At the center of this site, an arginine reaches out from a helix to meet both chains of an antibody Fv. Acidic residues lie beside it, and a neighboring helix offers a small hydrophobic patch. Our target is a DUF982 domain-containing protein from Ancylobacter.

Here is the target: MSESFWDACFDRPLPTREGRNLRTLRDAYEFIRERCAYPGHPLAAATLGALRLAAQSGGSPDAKRAQERAARLMRINRWGRN

And here is the starting Fv: VH: EVQLVESGGGLVQPGKSLKLSCEASGFTFSNYSMHWVRQAPGRGLESVAYIHRDGSVTKYADAVKGRFTVSRDNAKNLLFLQMNILKSEDTAMYYCARHGVTGLYWGQGTMVTVSS VL: DIQMTQSPSSLPASLGDRVTINCQASQDIYNWVNWYQQKPGKAPKLLIYYANNLEDGVPSRFSGSGSGRDSSFTISSLESEDIGSYYCQQDFVAFVTFGPGTKLEIK

Computed backbone of the complex, before any changes:
């Protein structure tokens, strides 16, 4: 049906080191998948799962939790601007 | 209706170049990352190239790095594969594939035969 | 790259049989595995995504499971239209990779 849940926006964009802004669930999902180094990272898998859950549910609390996990993952891996 | 139509295949000599195209319709092309996937006759599926929806990230199979270049023109709904220094092992059906978050949607393919 | 293996490579079966195909990844891919059917001379068609979700229009006799490195695909009762090749595919990282395929044939 709708790709619109994947296009749901975060409260604030997640800025990347390269100067991009991850604005939607889809943005974060693709960004992480491009950077999942093998062997897989359990934190990356958990974050991708949270993004997928948020896209499936369409719920604001799920999107916020996914945003927080993505931001944390980006900090730990130094993928973000902070 | 979602459609992907590949073109540009043909018979080509080793060492030569060929450029494949894929025309997309029935969906917002610029929202999707895309792949080229090939299948040698009687063989399995092999990913060749990946390109992010805005073109900012590309990835390649080791066998084609330095020889193949994937690109896209989002204004024209076109995906391209530039294939240089072709080898006999590049002989395959080449599929254009849309990468949604739930899997790949495939075109019908275009055949590339590399033979002297 | 994440390498995928698949067994069996060839699977002769009778109509009505329960058929199972196994797939294994070189690293954890959790439930990020998809399954495709390819009929001779045709492009692959998505059957199952995220290990166990049926794509729209796919008959309920098809099912899947997967966690960690291991996944499986099952046809509960084989029909003549199910003949073809089946591929697993990891979707955990952006550069997706495929299993070598299983050719399903009628005995």
């Amino acid at each position: 049906m709708s790709e619109s849940f994947w296009d749901a926006c975060f409260d604030r964009p997640l800025p990347t080191r390269e100067g991009r802004n991850l604005r939607t669930l889809r943005d974060a999902y693709e960004f992480i998948r491009e950077r999942c180094a093998y062997p897989g990272h359990p934190l990356a898998a958990a974050t991708l799962g949270a993004l997928r859950l948020a896209a499936q549910s369409g719920g604001s609390p799920d999107a916020k939790r996914a945003q927080e996990r993505a931001a944390r993952l980006m900090r730990i891996n130094r993928w973000g601007r902070n | 209706e979602v459609q992907l139509v590949e073109s540009g295949g043909g018979l080509v000599q080793p060492g030569k170049s060929l450029k494949l195209s894929c025309e997309a319709s029935g969906f917002t092309f610029s929202n999707y990352s895309m792949h080229w996937v090939r299948q040698a006759p009687g063989r399995g599926l092999e990913s060749v190239a990946y390109i992010h929806r805005d073109g900012s990230v590309t990835k390649y199979a080791d066998a084609v790095k330095g020889r193949f270049t994937v690109s896209r023109d989002n204004a024209k709904n076109l995906l391209f594969l530039q294939m240089n220094i072709l080898k006999s092992e590049d002989t395959a059906m080449y599929y254009c594939a849309r990468h949604g978050v739930t899997g790949l949607y495939w075109g019908q393919g275009t055949m590339v035969t590399v033979s002297s | 790259d994440i390498q995928m293996t698949q067994s069996p490579s060839s699977l002769p079966a009778s109509l009505g049989d329960r058929v199972t195909i196994n797939c294994q990844a070189s690293q954890d891919i959790y439930n990020w595995v998809n399954w495709y059917q390819q009929k001779p001379g045709k492009a692959p068609k998505l059957l199952i995504y995220y290990a166990n979700n049926l794509e729209d229009g796919v008959p309920s006799r098809f099912s899947g499971s997967g966690s960690g490195r291991d996944s499986s695909f099952t046809i509960s009762s084989l029909e003549s239209e199910d003949i073809g090749s089946y591929y697993c595919q990891q979707d955990f990282v952006a550069f997706v990779t495929f299993g070598p395929g299983t050719k399903l044939e009628i005995k």

Every structure and binding change you will meet is a computational prediction, not an observation. Numbering runs sequentially along each chain. Binder residues carry the label VH or VL, and unlabeled ones, like that central Arg33, are the target's.

## Mutant 1: VH N31L and R53F

VH Asn31 grazes Arg26, while VH Arg53 lies against Arg26 and forms salt bridges with Asp27 and Glu30. Applied to the starting design, VH N31L and R53F are predicted to disfavor binding strongly. No reliable pose emerges. Losing the salt bridges is a plausible cause, though we cannot separate the mutations.

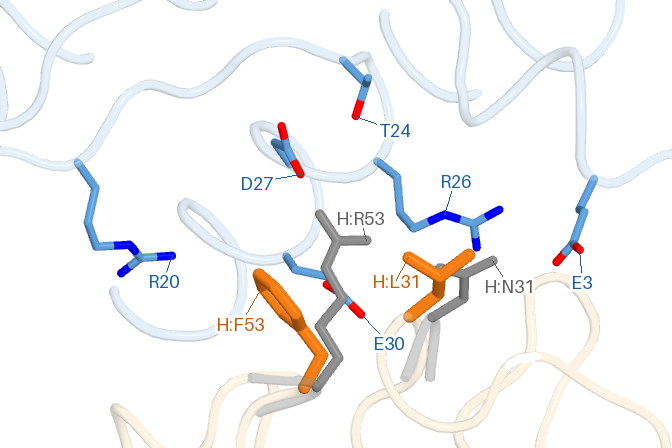
VH R53F and N31L are overlaid on the earlier pose near Arg26, Asp27 and Glu30, with old side chains gray, new ones orange and target residues blue. The close-ups each come from a single predicted structure, whose polar contacts are dashed; the description keeps to bonds found in a majority of the models.

## Mutant 2: VH V101F

VH Val101, in CDR-H3, rests against Trp6. Grafting VH V101F onto the starting design improves its predicted grip, so we carry it forward. The ring reaches Arg26 and Tyr29 as well as Trp6, probably filling space that valine leaves empty.

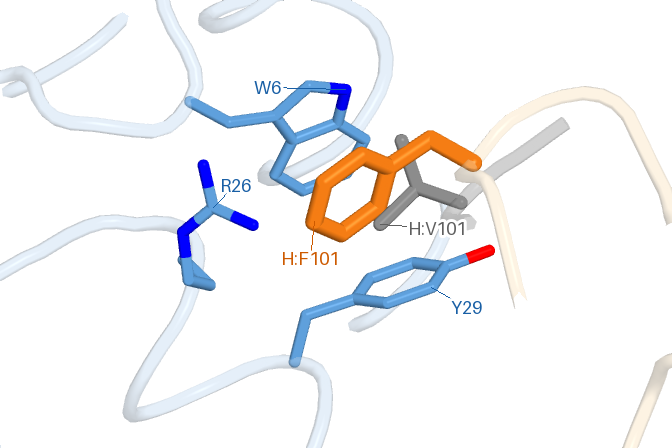
VH V101F is shown with Trp6, Arg26 and Tyr29.

## Mutant 3: VL V93T

VL Val93 hydrogen-bonds to Arg33 through its backbone. The VL V93T mutant is expected to bind about as tightly as the best design so far, and is not kept. The bond survives, as suits a contact that needs no particular side chain.

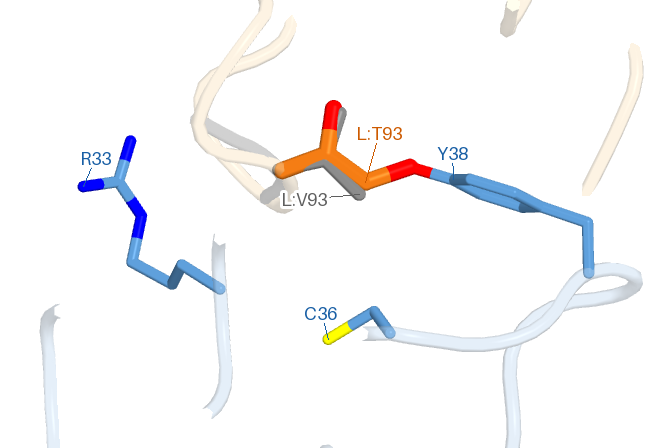
VL V93T appears beside Arg33, Cys36 and Tyr38.

## Mutant 4: VL W32F

VL Trp32 hydrogen-bonds to Tyr29 and covers Ala45, Leu48, Gly49 and Arg52. With VL W32F, modelled engagement of the target wanes sharply. Phenylalanine retains only Leu48 and Arg52. It lacks both the breadth of the indole and its NH donor, and either loss could matter.

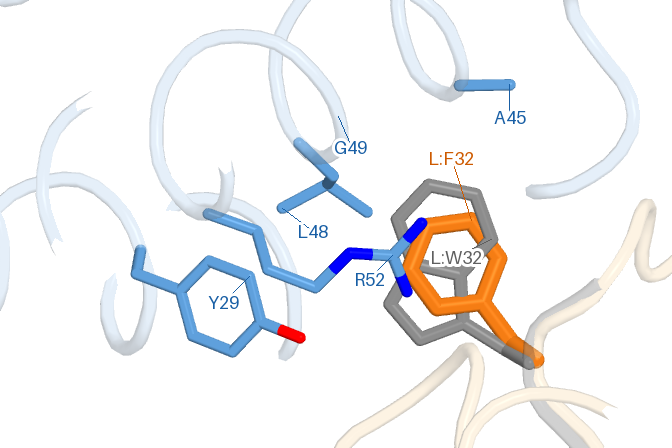
VL W32F is drawn with Tyr29, Ala45, Leu48, Gly49 and Arg52.

## Mutant 5: VH R53Y and F101W, VL Q27I and D91E

VH Arg53 pairs with Asp27 and Glu30, and VH Phe101 nestles among Trp6, Arg26 and Tyr29. VL Gln27 touches Pro39, and VL Asp91 pairs with Arg33. Computationally, the binder carrying all four mutations compares very unfavorably with the best design so far. Its pose is uncertain, so lost charge pairing and crowding are only guesses.

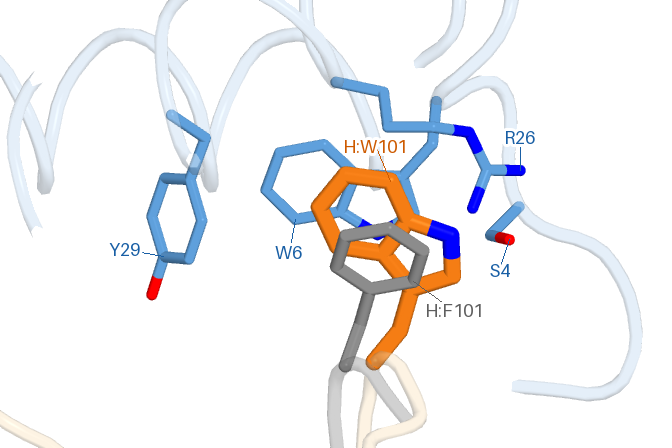
VH F101W is overlaid on the earlier pose near Trp6, Arg26 and Tyr29.

## Mutant 6: VH S33F and K59H, VL Q27Y and Y30H

VH Ser33 brushes Glu30, and VH Lys59 hydrogen-bonds to the Glu34 backbone. VL Gln27 meets Pro39, while VL Tyr30 touches Ala45 and bonds to the Gly40 backbone. Applied together, these mutations heavily disfavor predicted binding. Without a trustworthy pose, contacts cannot tell us which is responsible.

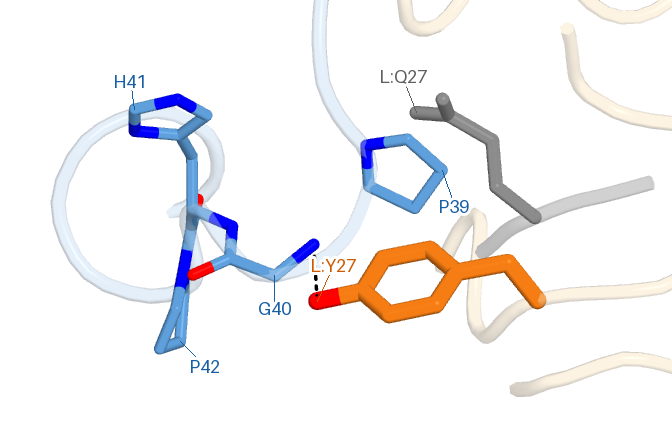
VL Q27Y is shown with Pro39, Gly40, His41 and Pro42.

## Mutant 7: VH H52L

VH His52 sits against Glu30 and Glu34, hydrogen-bonding to the latter. Grafting VH H52L onto the best design so far greatly loosens its modelled grip. Leucine touches both glutamates but cannot make the bond, and VH Tyr50 and VH Lys59 also lose contacts with Glu34. A bulky, greasy group seems to disturb this polar network.

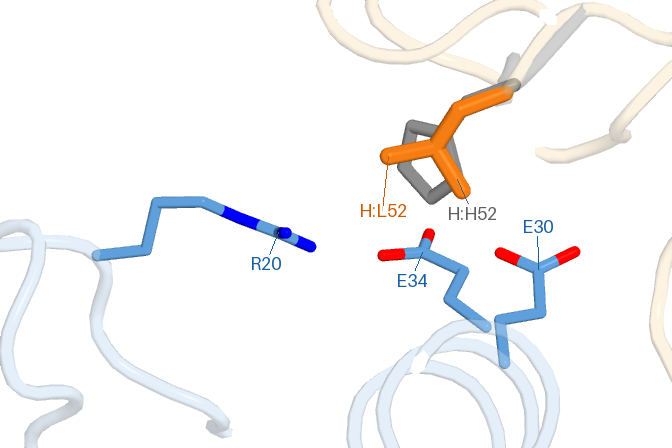
VH H52L appears with Arg20, Glu30 and Glu34.

## Mutant 8: VH N31R and H99D

VH Asn31 makes a backbone hydrogen bond to Arg26, and VH His99 hydrogen-bonds to Arg33. With VH N31R and H99D, predicted engagement intensifies, and we keep both. VH Arg31 adds a salt bridge to Asp7. VH Asp99 forms one with Arg33, which gives up its bridge to VL Asp91. Better charge matching is the likely reason, though this pair alone cannot apportion credit.

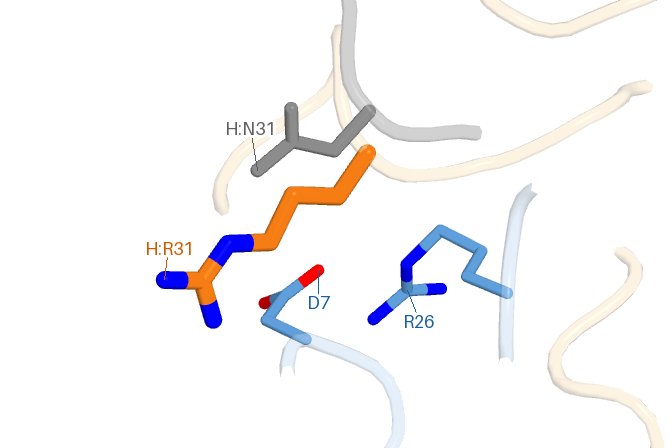
VH N31R is drawn beside Asp7 and Arg26.

## Mutant 9: VH R53K

VH Arg53 bridges to Asp27 and Glu30, close to the like charge of Arg26. The VH R53K mutant is predicted to bind about as tightly as the best design so far, which stands. Lysine keeps the Asp27 bridge, and less repulsion from Arg26 may offset losing the other.

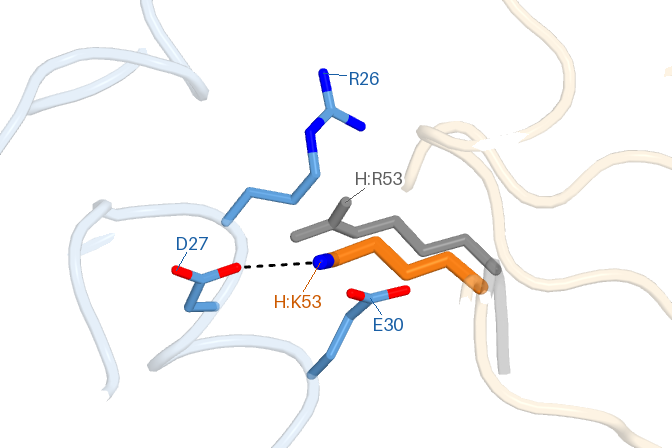
VH R53K is shown with Arg26, Asp27 and Glu30.

## Mutant 10: VH S56M and F101P

VH Ser56 skims Arg20, while VH Phe101 now contacts Trp6, Arg26, Tyr29 and Glu30. Computationally, the binder carrying VH S56M and F101P binds less favorably. Methionine finds no lasting partner, and proline retains only Trp6 and Tyr29. Given what the ring added earlier, its removal is the likelier cause.

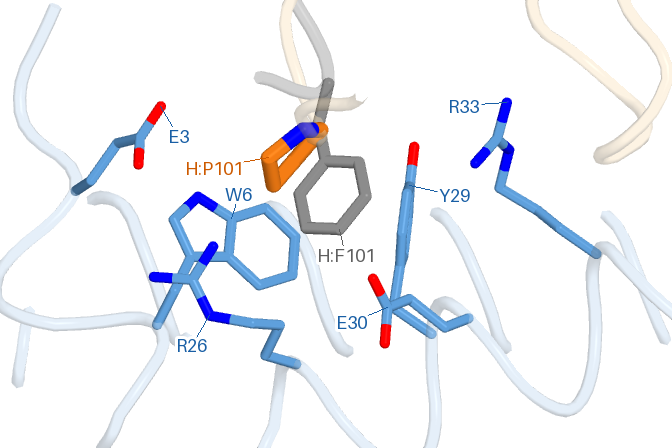
VH F101P appears among Trp6, Arg26, Tyr29 and Glu30.

## Mutant 11: VL Y30W and Y49F

VL Tyr30 leans on Ala45, and the framework residue VL Tyr49 just reaches Met1. Applied to the best design so far, VL Y30W and Y49F are neutral for predicted binding and are left behind. Tryptophan adds His41 and Pro42, while phenylalanine makes no stable contact. Extra contact at this edge apparently buys little.

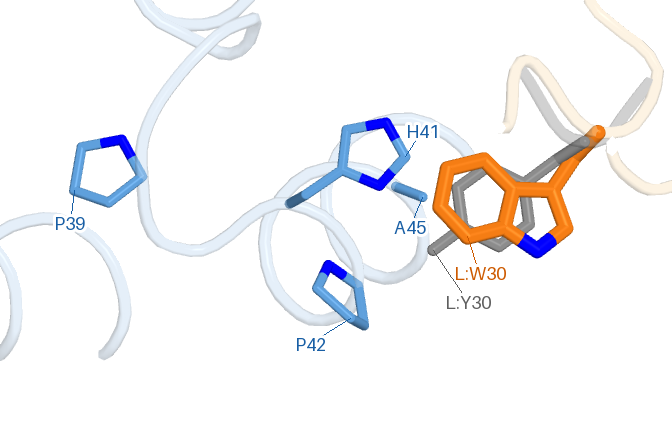
VL Y30W is drawn with Pro39, His41, Pro42 and Ala45.

## Mutant 12: VH T102V

VH Thr102 has only a glancing contact with Met1. Grafting in VH T102V leaves the computed grip essentially unchanged, so threonine stays. Valine touches Met1 just as lightly, suggesting that the hydroxyl contributes little.

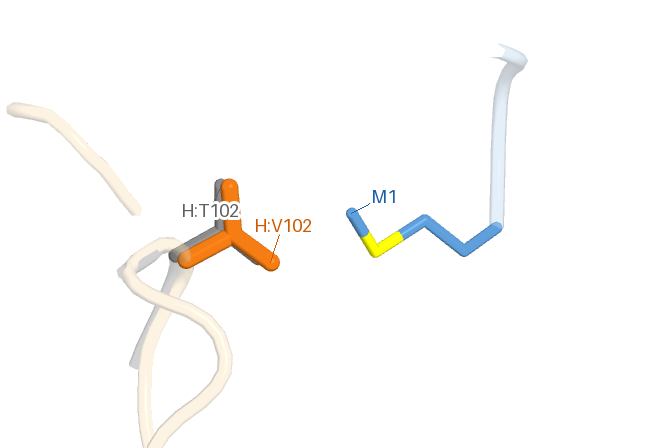
VH T102V is shown near Met1.

## Mutant 13: VL Y50R and D91L

VL Tyr50 lies against Arg52, and VL Asp91 holds Arg33 through its backbone. The mutant with VL Y50R and D91L is expected to bind less tightly than the best design so far. Leucine preserves the backbone bond. VL Arg50 gains a salt bridge to Glu3 but sits close to Arg52, which loses its hydrogen bond with VL Asn31. Repulsion may outweigh the new bridge.

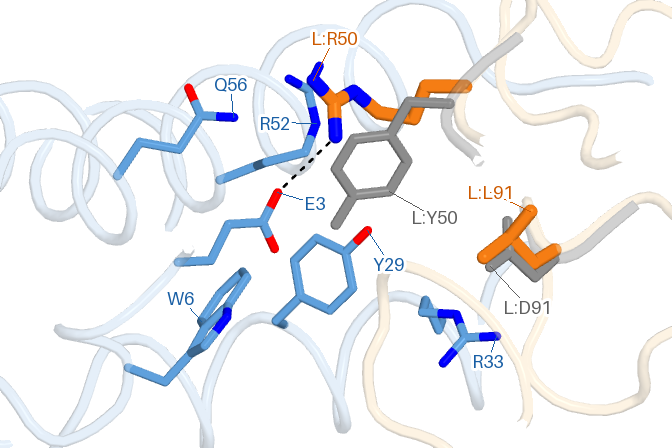
VL Y50R and D91L appear with Glu3, Tyr29, Arg33 and Arg52.

## Mutant 14: VH R53E, VL N31R

VH Arg53 pairs with Asp27 and Glu30, and VL Asn31 hydrogen-bonds to Arg52. With VH R53E and VL N31R, modelled engagement wanes. The glutamate faces those same acidic residues, while VL Arg31 finds no steady partner and VL Trp32 loses touch with Arg52. Both mutations plausibly put the unsuitable charge on their part of the site.

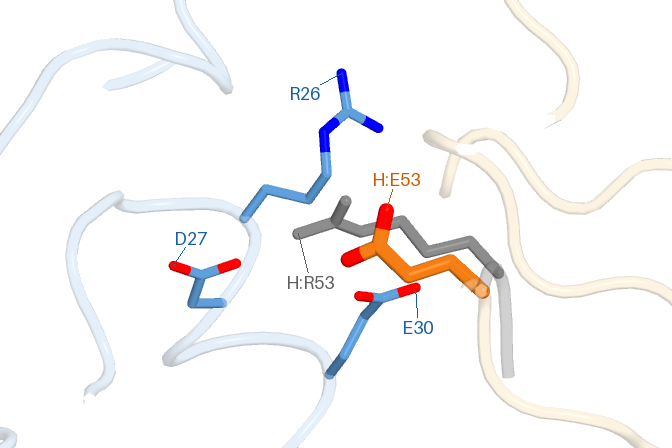
VH R53E is drawn beside Arg26, Asp27 and Glu30.

## Mutant 15: VH R31F

VH Arg31 bridges to Asp7 and makes a backbone bond to the similarly charged Arg26. Computationally, VH R31F binds comparably to the best design so far, and arginine stays. Phenylalanine merely grazes Arg26, so the Asp7 bridge looks dispensable. That hints that VH H99D supplied more of their joint gain.

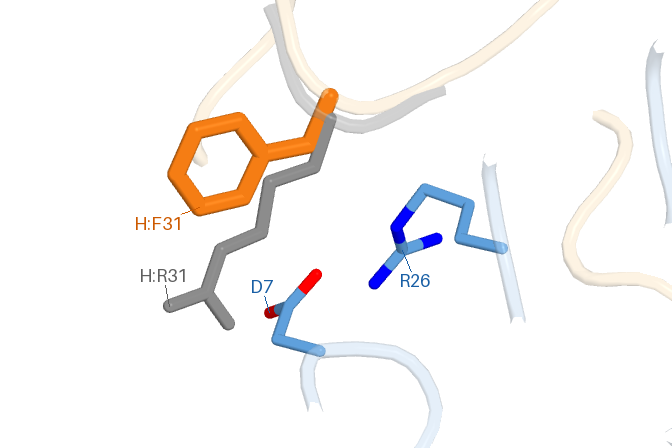
VH R31F is shown with Asp7 and Arg26.

## Mutant 16: VL N52D and V93T

VL Asn52 has no consistent target contact, and VL Val93 now only brushes Arg33 and Cys36. Applied together, VL N52D and V93T are predicted to be binding-neutral, and neither is kept. The contacts stay as they were, probably because both side chains are peripheral.

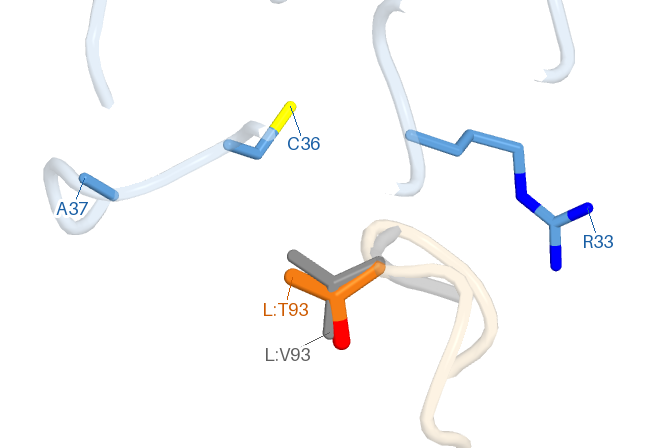
VL V93T appears near Arg33, Cys36 and Ala37.

## Mutant 17: VH H52S, R53K and T102G, VL Q27F

VH His52 bonds to Glu34, VH Arg53 bridges to Asp27 and Glu30, and VH Thr102 skims Met1. VL Gln27 rests on Tyr38 and Pro39. Grafting these four mutations onto the best design so far improves its predicted grip, and we keep them all.

VH Ser52 scarcely reaches the glutamates. VH Lys53 makes both salt bridges and adds a backbone hydrogen bond to Glu30, despite nearby Arg20. VH Gly102 has no stable contact, and VL Phe27 lies on Pro39. Perhaps small, polar serine lets the loop settle where leucine did not, but no single mutation can claim the gain.

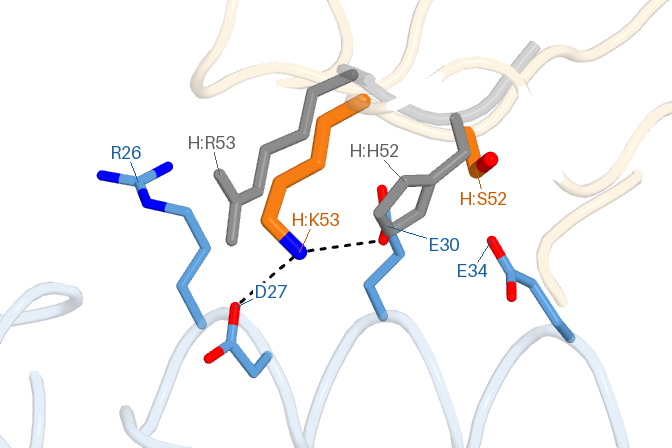
VH R53K and H52S are drawn with Arg26, Asp27, Glu30 and Glu34.

## What this target wants

Mutant 17 is the overall best, predicted to bind far better than the start. It carries VH N31R, H52S, R53K, H99D, V101F and T102G, along with VL Q27F.

Here is its sequence: VH: EVQLVESGGGLVQPGKSLKLSCEASGFTFSRYSMHWVRQAPGRGLESVAYISKDGSVTKYADAVKGRFTVSRDNAKNLLFLQMNILKSEDTAMYYCARDGFGGLYWGQGTMVTVSS VL: DIQMTQSPSSLPASLGDRVTINCQASFDIYNWVNWYQQKPGKAPKLLIYYANNLEDGVPSRFSGSGSGRDSSFTISSLESEDIGSYYCQQDFVAFVTFGPGTKLEIK

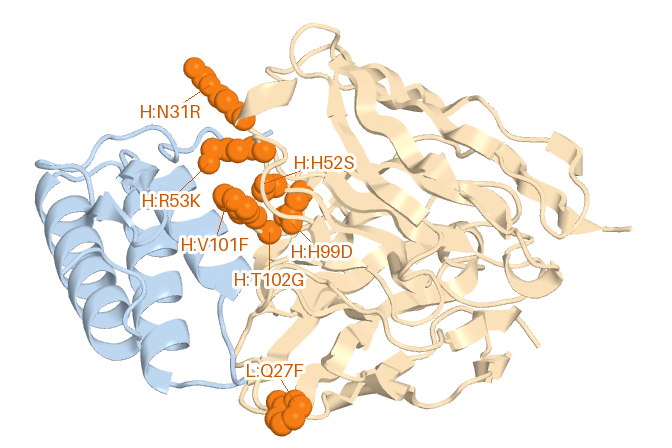
The whole final complex shows the target in pale blue, the binder in pale orange and the side chains changed from the start as orange spheres.

The predictions favor two aromatic anchors: phenylalanine at VH 101 against Trp6, Arg26 and Tyr29, and tryptophan at VL 32, bonding to Tyr29 and covering the helix from Ala45 to Arg52. They also favor matched charges, with lysine or arginine at VH 53 for Asp27 and Glu30, and probably aspartate at VH 99 for Arg33. Glu34 appears to want polar partners, here VH Tyr50 and VH Lys59. There is more latitude at VH 31, VH 102 and VL 93.

The same predictions argue against shrinking either anchor or putting leucine at VH 52. Less directly, from combined mutations, they discourage removing the positive charge at VH 53 or placing arginine beside the target's Arg52.